Q: The target is a cupin domain-containing protein from Streptosporangiaceae: EVVTFRHPGGGSARLLVGTDAPAILELWDWRLGPGEHHDGDAHPAGTREMLTVLEGQLTLSVYGRSHVVGPGEAVVFSADRPHRYANEHDEPLRFVMVVTEPPAPPDVLAENPHMTDE

The starting nanobody, numbered sequentially along its chain, is: QVQLQESGGGLVQAGGSLRLSCTASGRTSRTKVMGWFRQAPGKDREFVAAIRWSDGRTDNAGSVKGRFTISRDNAKNTVYLQMNSLKPEDTAVYYCAASLPYGFRSGWLYAYWGQGTQVTVSS

Predicted starting complex, target first:
Amino acid sequence: EVVTFRHPGGGSARLLVGTDAPAILELWDWRLGPGEHHDGDAHPAGTREMLTVLEGQLTLSVYGRSHVVGPGEAVVFSADRPHRYANEHDEPLRFVMVVTEPPAPPDVLAENPHMTDE
Amino acid sequence: QVQLQESGGGLVQAGGSLRLSCTASGRTSRTKVMGWFRQAPGKDREFVAAIRWSDGRTDNAGSVKGRFTISRDNAKNTVYLQMNSLKPEDTAVYYCAASLPYGFRSGWLYAYWGQGTQVTVSS
Repeated sequence: EVVTFRHPGGGSARLLVGTDAPAILELWDWRLGPGEHHDGDAHPAGTREMLTVLEGQLTLSVYGRSHVVGPGEAVVFSADRPHRYANEHDEPLRFVMVVTEPPAPPDVLAENPHMTDE
Repeated sequence: QVQLQESGGGLVQAGGSLRLSCTASGRTSRTKVMGWFRQAPGKDREFVAAIRWSDGRTDNAGSVKGRFTISRDNAKNTVYLQMNSLKPEDTAVYYCAASLPYGFRSGWLYAYWGQGTQVTVSS
């Protein structure tokens, strides 16, 4: 159910809950120690990420700019382009993040290929 | 949970080719990316190549670009690593891995790992 990923420097990312295709909706709990970062490559078209910082200071790099997000602050951004989460401070960073991805276009796959006619 | 089984490793002369396979039993749509990593004796595990299940987008490490090709067969839950123009420096244990988040290169975000298959390239 909960899946935990351990950053080599001691941080972590935990997938707390998520949906299956066709529409992805995931809730993550991220922790990055001082000096740690994660480089996100461009995710599939239409992917957005919304996060709020619970502890520490997040440096979010996207759209060719960097933004510092502090405790109690929140941001939403288009994650279908390169982005980076970094802890450039001396305290632990923790943020909670929602990832959402729209379903595939509904053309040739309009009917569900399962045994069900819904 | 997803179980990964590699095959296709072995001994090959420099300049030769090998094709590795990885079958991902129990894979669901939550598994977004499949990757290959390798570890030579005394070295850290390093990224080789990855592919996204949904659209087939790939990423290759610079050291293997142009020589290795990753591909997928969604119906068989299988990814392949075609390794051409092999060099002695490619000698390593090769691991297949599956990532739940999007992202190609960050090994720490891969949740499921195979047992590895040895590739040895003789000069």

A: Every structure and binding outcome here is a computational prediction, not a measurement.

Q: Binder Pro101, in CDR3, rests against target Phe5 and Trp28. True or false: Pro101Ala is predicted to outperform the starting design.

A: False, it would underperform, so the start remains the incumbent. Alanine keeps Trp28 but loses Phe5, probably because it offers these rings less surface.

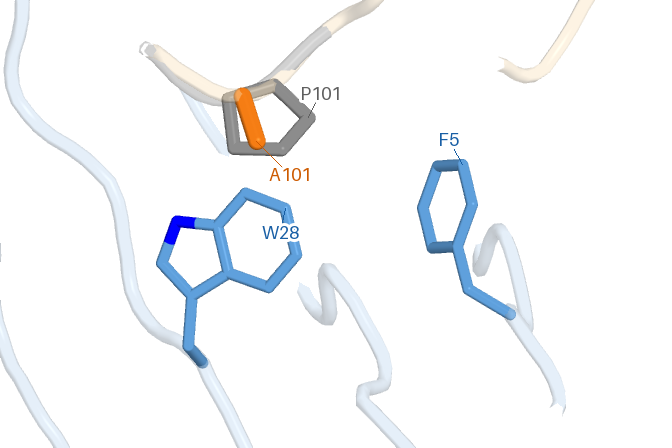
Pro101Ala beside target Phe5 and Trp28, with old side chains gray, new ones orange and target residues blue. These views use one predicted model apiece and draw its polar contacts as dashes; the discussion ignores those that don't recur across predictions.

Q: Next, Pro101Ala comes with Thr31Val, Phe104Tyr and Ala111Asn. In CDR1, Thr31 has no lasting contact; in CDR3, Phe104 meets target Asp41 and Ala111 target Phe5. Where does this variant stand in predicted binding?

A: Ahead, and all four mutations carry forward. Tyr104 adds a hydrogen bond to the target's Ala42 backbone, Ala101 now reaches both rings, and Asn111 keeps Phe5. The new bond may help, but no mutation can be credited alone.

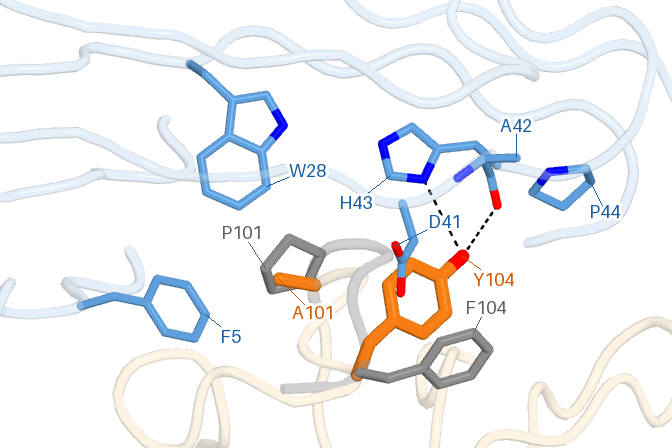
Phe104Tyr and Pro101Ala with target Phe5, Trp28, Asp41 and Ala42.

Q: Binder Lys32 forms a salt bridge with target Glu26, and CDR2's Arg52 contacts target Ala42 and Pro44. Arg27 and Tyr110 graze target Glu1 and Phe5, respectively. Arg27Asp, Lys32Leu, Arg52Gln and Tyr110Trp together would impair predicted recognition. True?

A: True, severely, and no reliable pose emerges. Removing three positive charges and adding a negative one plausibly suits this acidic surface poorly.

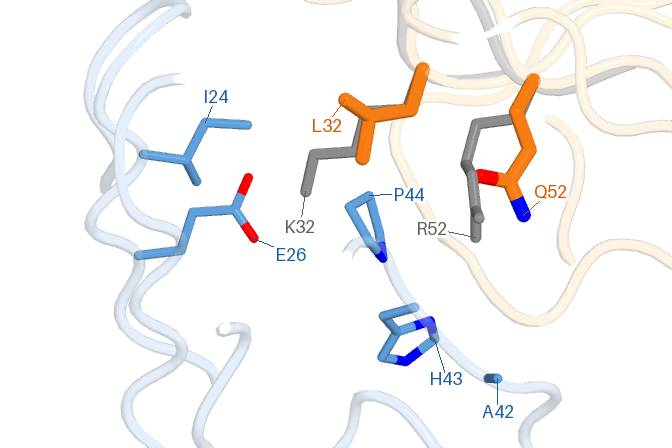
Arg52Gln and Lys32Leu laid onto the earlier pose, near target Glu26, Ala42 and Pro44.

Q: Binder Ser99, in CDR3, has no consistent contact. True or false: with Ser99Thr, predicted binding falls below the incumbent's.

A: False; it improves, and Thr99 is kept. Threonine only brushes target Phe5, but the binder moves: Lys32 trades target Glu26 for Asp20, Arg52 pairs with target Glu101, and Arg57 takes over target Pro44. The added methyl may act indirectly, by shaping CDR3.

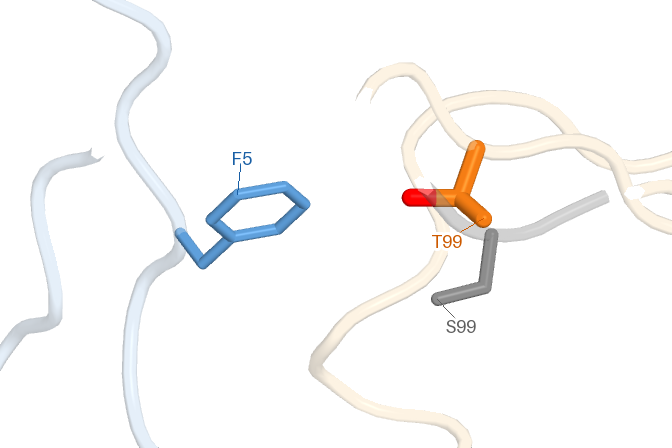
Ser99Thr beside target Phe5.

Q: Binder Ser106 lightly touches target His38 and Asp39. Would Ser106Gly give a stronger or weaker predicted binder?

A: Much weaker. Glycine makes no stable contact and the pose moves. Such faint contacts hardly explain the drop; glycine may make CDR3 too flexible.

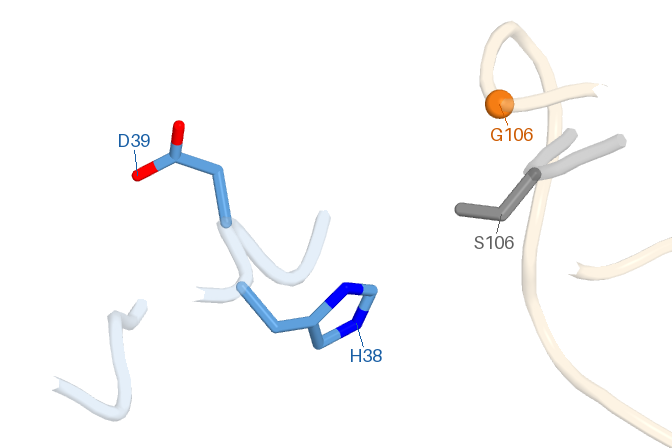
Ser106Gly near target His38 and Asp39.

Q: Binder Ala101 sits against target Phe5 and Trp28. True or false: Ala101Tyr would outperform the incumbent in the predictions.

A: False, it would underperform badly. Tyrosine additionally reaches target Trp30 and hydrogen-bonds to His38, but the binder shifts, and Arg30, Lys32 and Arg52 lose their salt bridges. The ring seems too large to fit without displacing the rest.

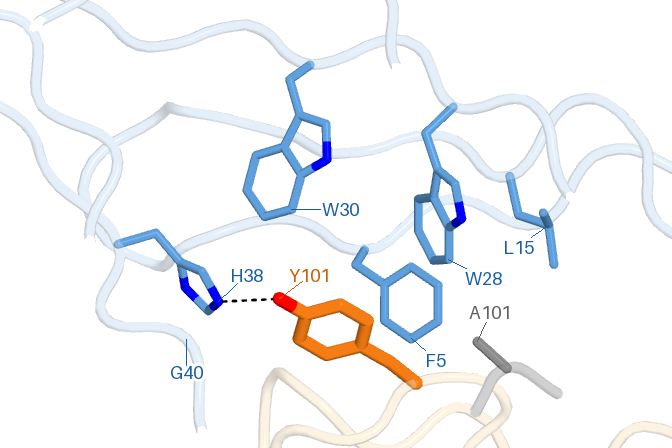
Ala101Tyr among target Phe5, Trp28, Trp30 and His38.

Q: In CDR3, Tyr102 lies against target Asp20 and Ile24 and hydrogen-bonds to the Ala21 backbone. Binder Arg57 meets target Pro44, and Ser106 grazes target His38 and Asp39. Where do predictions place Arg57Gln with Tyr102Phe and Ser106Thr?

A: Far behind. Gln57 loses contact, Thr106 leans on target His38, and Phe102 moves toward target His43, Pro44 and Val99. Phenylalanine lacks the hydroxyl that could anchor it at Ala21, though all three mutations may contribute.

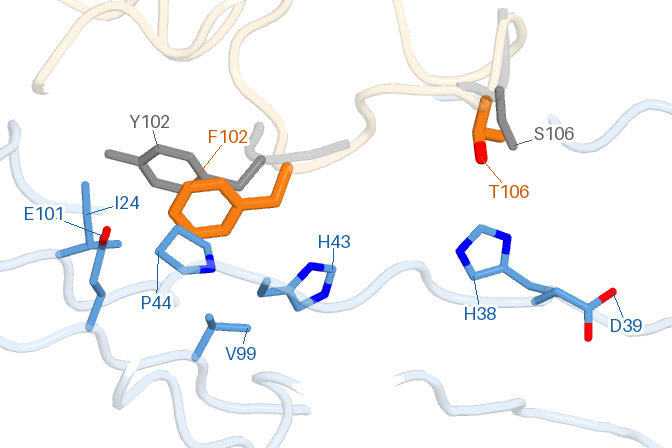
Tyr102Phe and Ser106Thr near target Ile24, His38, His43 and Pro44, with the old binder laid onto the new pose.

Q: In CDR2, Ser54 and Thr58 skim target Ala21 and Pro113, respectively; Arg57 and Tyr102 sit as before. Ser54Thr, Arg57Phe, Thr58Tyr and Tyr102Glu together would impair predicted recognition. True?

A: True, heavily. Neither new ring finds a steady partner, Thr54 makes only glancing contact, and binder Glu102 lands close to target Glu101. Repulsion between those acids is a likely contributor.

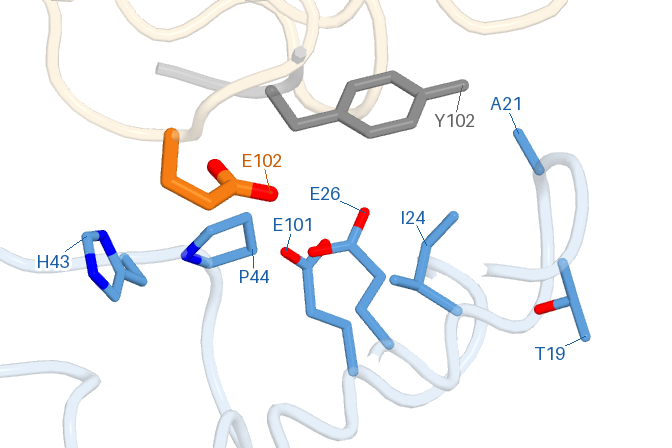
Tyr102Glu with target Ala21, Ile24, His43, Pro44 and Glu101.

Q: Binder Asp55, in CDR2, just reaches target Leu109. True or false: with Asp55Val, the binder is expected to bind less well.

A: True, it binds less well in the model. Valine merely brushes target Ala104, while the shifted pose costs binder Arg57 its packing, Tyr102 its bond to target Ala21, and Arg105 its salt bridge with target Asp41. A branched, hydrophobic residue may disturb this loop.

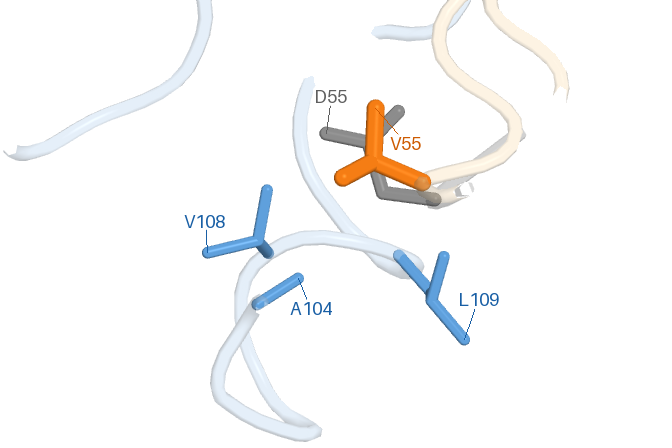
Asp55Val near target Ala104 and Leu109, with the old binder laid onto the new pose.

Q: Binder Arg30, in CDR1, makes a salt bridge and hydrogen bond with target Glu1. Asp55 grazes target Leu109, and CDR3's Gly103 has no regular partner. Is Arg30Lys with Asp55Glu and Gly103Ser a stronger or weaker predicted binder?

A: Stronger, and it becomes the incumbent. Lys30 lets go of Glu1, while Glu55 skims target Ala21 and Ser103 target Asp41. Binder Arg105 loses its salt bridge, but Tyr102 gains packing and a backbone hydrogen bond with target Glu26. That closer seating may explain the gain, whichever mutation causes it.

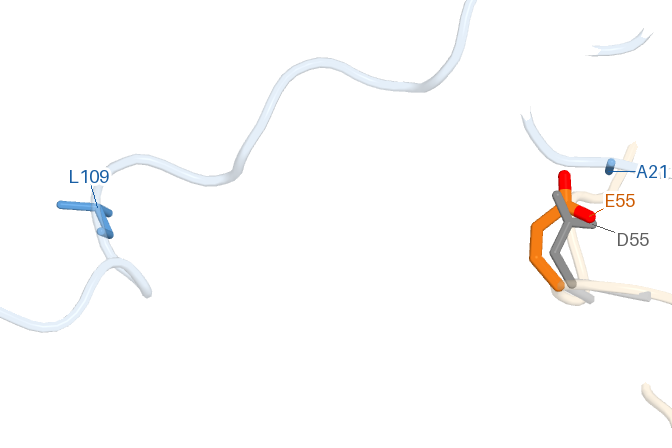
Asp55Glu near target Ala21 and Leu109.

Q: Binder Lys30 holds no lasting contact. True or false: reverting it with Lys30Arg is predicted to outperform the incumbent.

A: False, the two would roughly tie, and Lys30 stays. Arginine regains the hydrogen bond to the target's Glu1 backbone, which apparently counts for little. The previous gain therefore probably comes from Glu55, Ser103 or both.

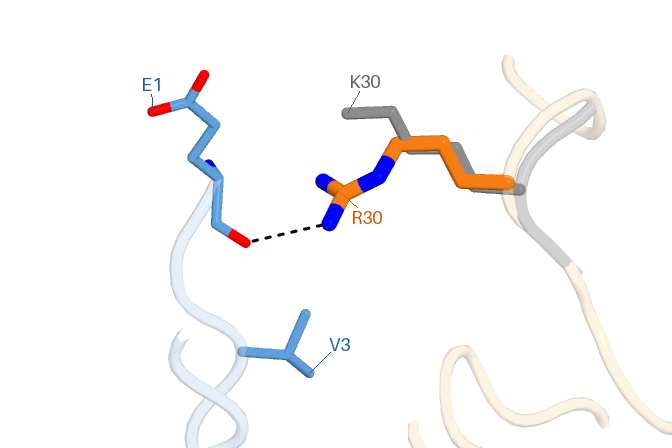
Lys30Arg near target Glu1 and Val3.

Q: Binder Arg52 pairs with target Glu101, Ala101 meets target Phe5 and Trp28, and CDR3's Leu109 also meets Phe5. Tyr102 engages target Ala21, Ile24 and Glu26. Where does a variant with Arg52Tyr, Ala101Phe, Tyr102Arg and Leu109Val stand in predicted binding?

A: Far behind. Arg102 bridges to target Glu26 and Glu101, and Tyr52 bonds to the target's Ala42 backbone, but Val109 scarcely reaches Phe5. Phe101 spreads to target Ala13, Trp30 and His38 as the pose shifts, again suggesting that a ring here displaces the binder.

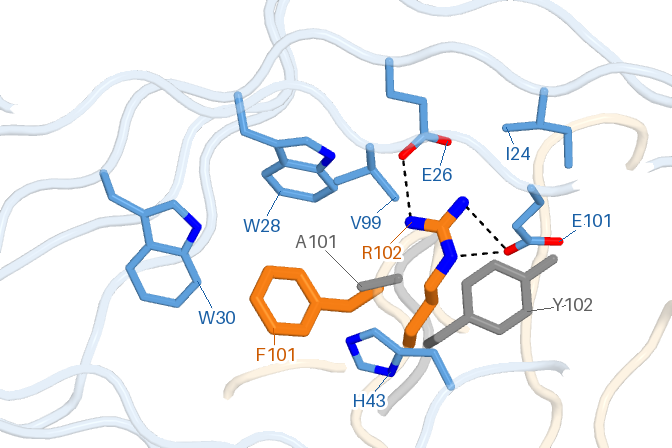
Tyr102Arg and Ala101Phe near target Glu26, Trp28, Trp30 and Glu101, with the old binder laid onto the new pose.

Q: Binder Lys32 pairs with target Asp20, Arg105 rests on target Asp41, Tyr110 grazes target Phe5, and Tyr102 sits as before. Lys32Arg, Tyr102Gln, Arg105Asn and Tyr110Pro together would impair predicted recognition. True?

A: True, greatly. Arg32 loses the salt bridge, Gln102 hydrogen-bonds to Asp20, Asn105 moves to target His43, and Pro110 loses contact. Binder Trp108 also leaves target Phe5, Arg6 and His7, perhaps because the nearby proline bends CDR3.

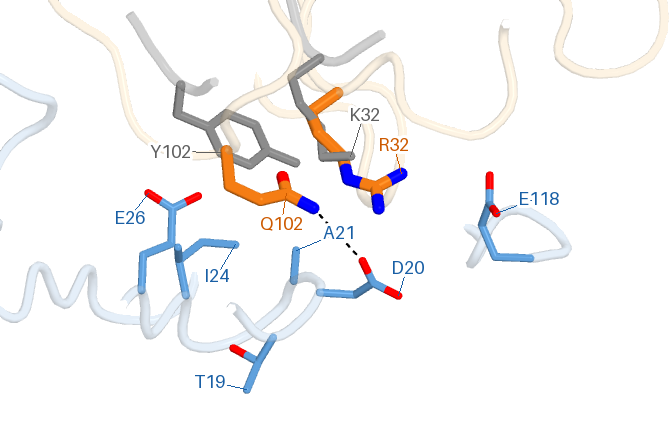
Tyr102Gln and Lys32Arg near target Asp20, Ala21, Ile24 and Glu26.

Q: Binder Ser106 skims target His38, Asp39 and Asp41, Leu109 meets target Phe5, and Tyr102 bonds to target Ala21. True or false: with Tyr102Gln, Ser106Arg and Leu109Phe, predicted binding declines.

A: True, by a wide margin. Gln102 bonds to the target's Thr19 backbone instead, Arg106 pairs with Asp41, and Phe109 extends to target Trp28, Trp30 and His38. Binder Trp108 loses its hydrogen bond to His38, possibly crowded by the larger neighbors.

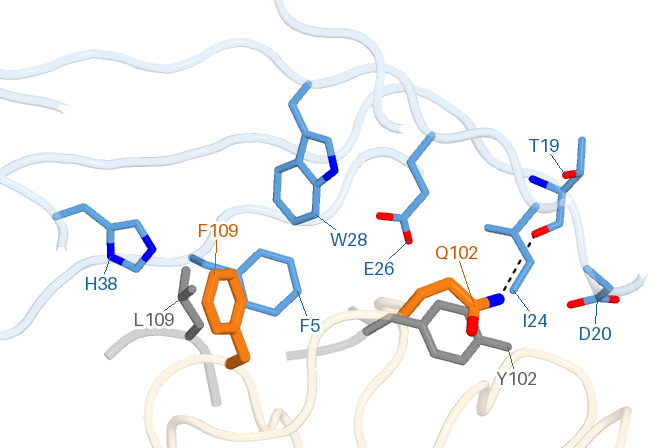
Tyr102Gln and Leu109Phe with target Phe5, Thr19, Glu26, Trp28 and His38.

Q: Binder Tyr102 lies on target Ile24 and Glu26, hydrogen-bonding to Ala21 and Glu26. Would Tyr102Lys alone make a stronger or weaker predicted binder?

A: Weaker. Lysine only grazes target Glu26, Val99 and Glu101, and binder Lys32 loses target Asp20. Even among acids, a positive charge seems no substitute for tyrosine's packing and hydrogen bonds.

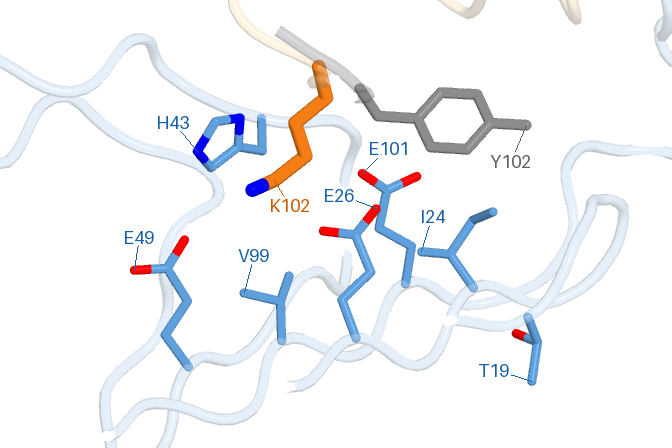
Tyr102Lys near target Ile24, Glu26, Val99 and Glu101.

Q: In CDR3, Leu100 meets target Val3, and Tyr104's backbone bonds to target Asp41; Tyr102 and Ser106 sit as before. True or false: Leu100Trp, Tyr102Leu, Tyr104Ser and Ser106Tyr together are predicted to outperform the incumbent.

A: False, they would fall far short. Trp100 adds target Glu1, and Tyr106 covers target His38 through Asp41. However, Leu102 lacks the Ala21 bond, Ser104 loses contact, and Trp108 loses its bond to His38. The added bulk apparently cannot replace those anchors.

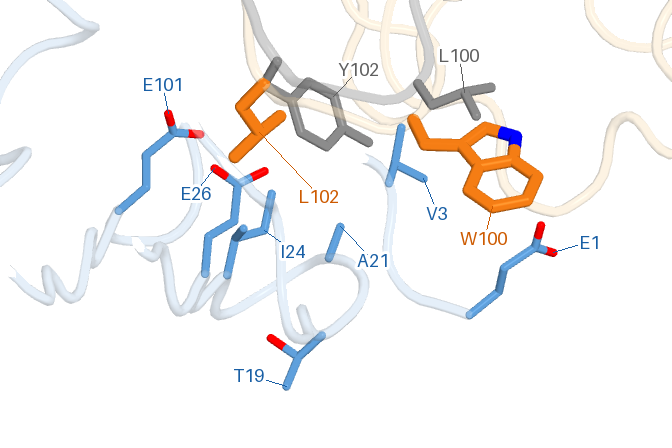
Tyr102Leu and Leu100Trp with target Glu1, Val3, Ala21, Ile24 and Glu26.

Q: Binder Thr99 brushes target Phe5, Leu100 meets target Val3, and Tyr102 spans target Ala21, Ile24 and Glu26. Where do predictions put Thr99Gln with Leu100Gln and Tyr102His?

A: Far behind. Gln99 loses contact, Gln100 keeps Val3, and His102 adds a bond to Glu26 but misses Ala21. Binder Ala101 leaves Phe5 and Trp108 loses its bond to target His38, suggesting that CDR3 sits less snugly.

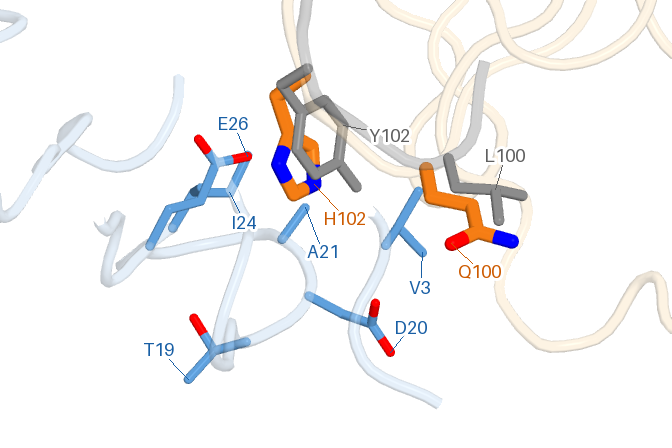
Tyr102His and Leu100Gln with target Val3, Ala21, Ile24 and Glu26.

Q: Binder Lys30 has no steady partner, Leu109 rests on target Phe5, and Tyr102 bonds to target Ala21 and Glu26. Lys30Tyr, Tyr102Pro and Leu109Ile together would impair predicted recognition. True?

A: True, sharply. Tyr30 just reaches target Glu1 and Ile109 keeps Phe5. Pro102 still touches target Ile24 and Glu26 but, having neither hydroxyl nor backbone NH, makes neither hydrogen bond. That may be part of the cause, along with Trp108 losing several contacts.

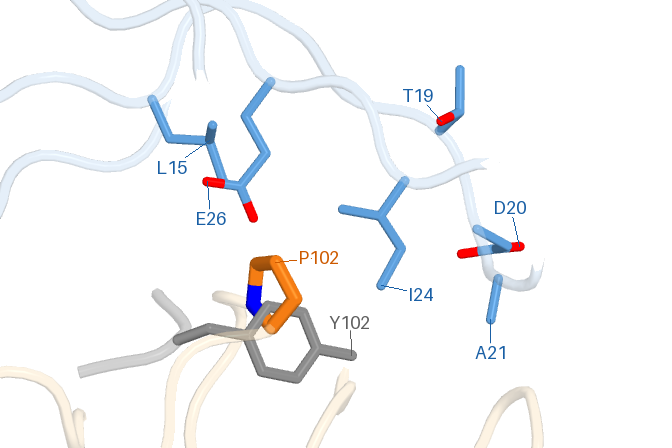
Tyr102Pro near target Ala21, Ile24 and Glu26.

Q: Which design is best overall?

A: The incumbent, predicted to bind far better than the start, with a confidently modelled interface. It carries Arg30Lys, Thr31Val, Asp55Glu, Ser99Thr, Pro101Ala, Gly103Ser, Phe104Tyr and Ala111Asn: QVQLQESGGGLVQAGGSLRLSCTASGRTSKVKVMGWFRQAPGKDREFVAAIRWSEGRTDNAGSVKGRFTISRDNAKNTVYLQMNSLKPEDTAVYYCAATLAYSYRSGWLYNYWGQGTQVTVSS

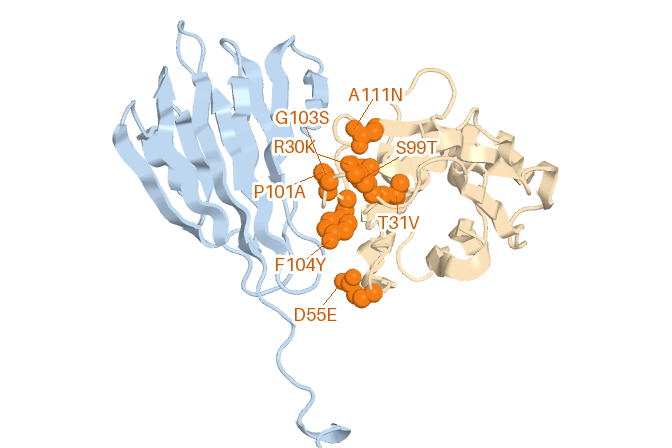
The final complex, with the target pale blue, the binder pale orange and side chains that differ from the start as orange spheres.

Q: What does this target want from a binder?

A: The predictions favor a CDR3 fitted to the target's aromatic patch around Phe5, Trp28, Trp30 and His38. Binder Trp108, never itself mutated, packs broadly there and hydrogen-bonds to His38, alongside a small Ala101 and an aliphatic Leu109. Leu100 covers target Val3, and Thr99 seems to help seat the loop.

They also favor tyrosine at binder position 102, packing on target Ile24 and Glu26 while bonding to the Ala21 backbone. Every replacement scores worse, though only lysine is tried alone. Around this core, the binder's positive Lys32 and Arg52 pair with target Asp20 and Glu101, Arg57 rests on target Pro44, and Tyr104 and Arg105 meet target Asp41.

The predictions disfavor large rings at binder position 101, glycine at 106, valine at 55, and combinations that strip positive charge or put an acid at 102. Extra contacts repeatedly fail to pay when they come at the expense of the existing anchors.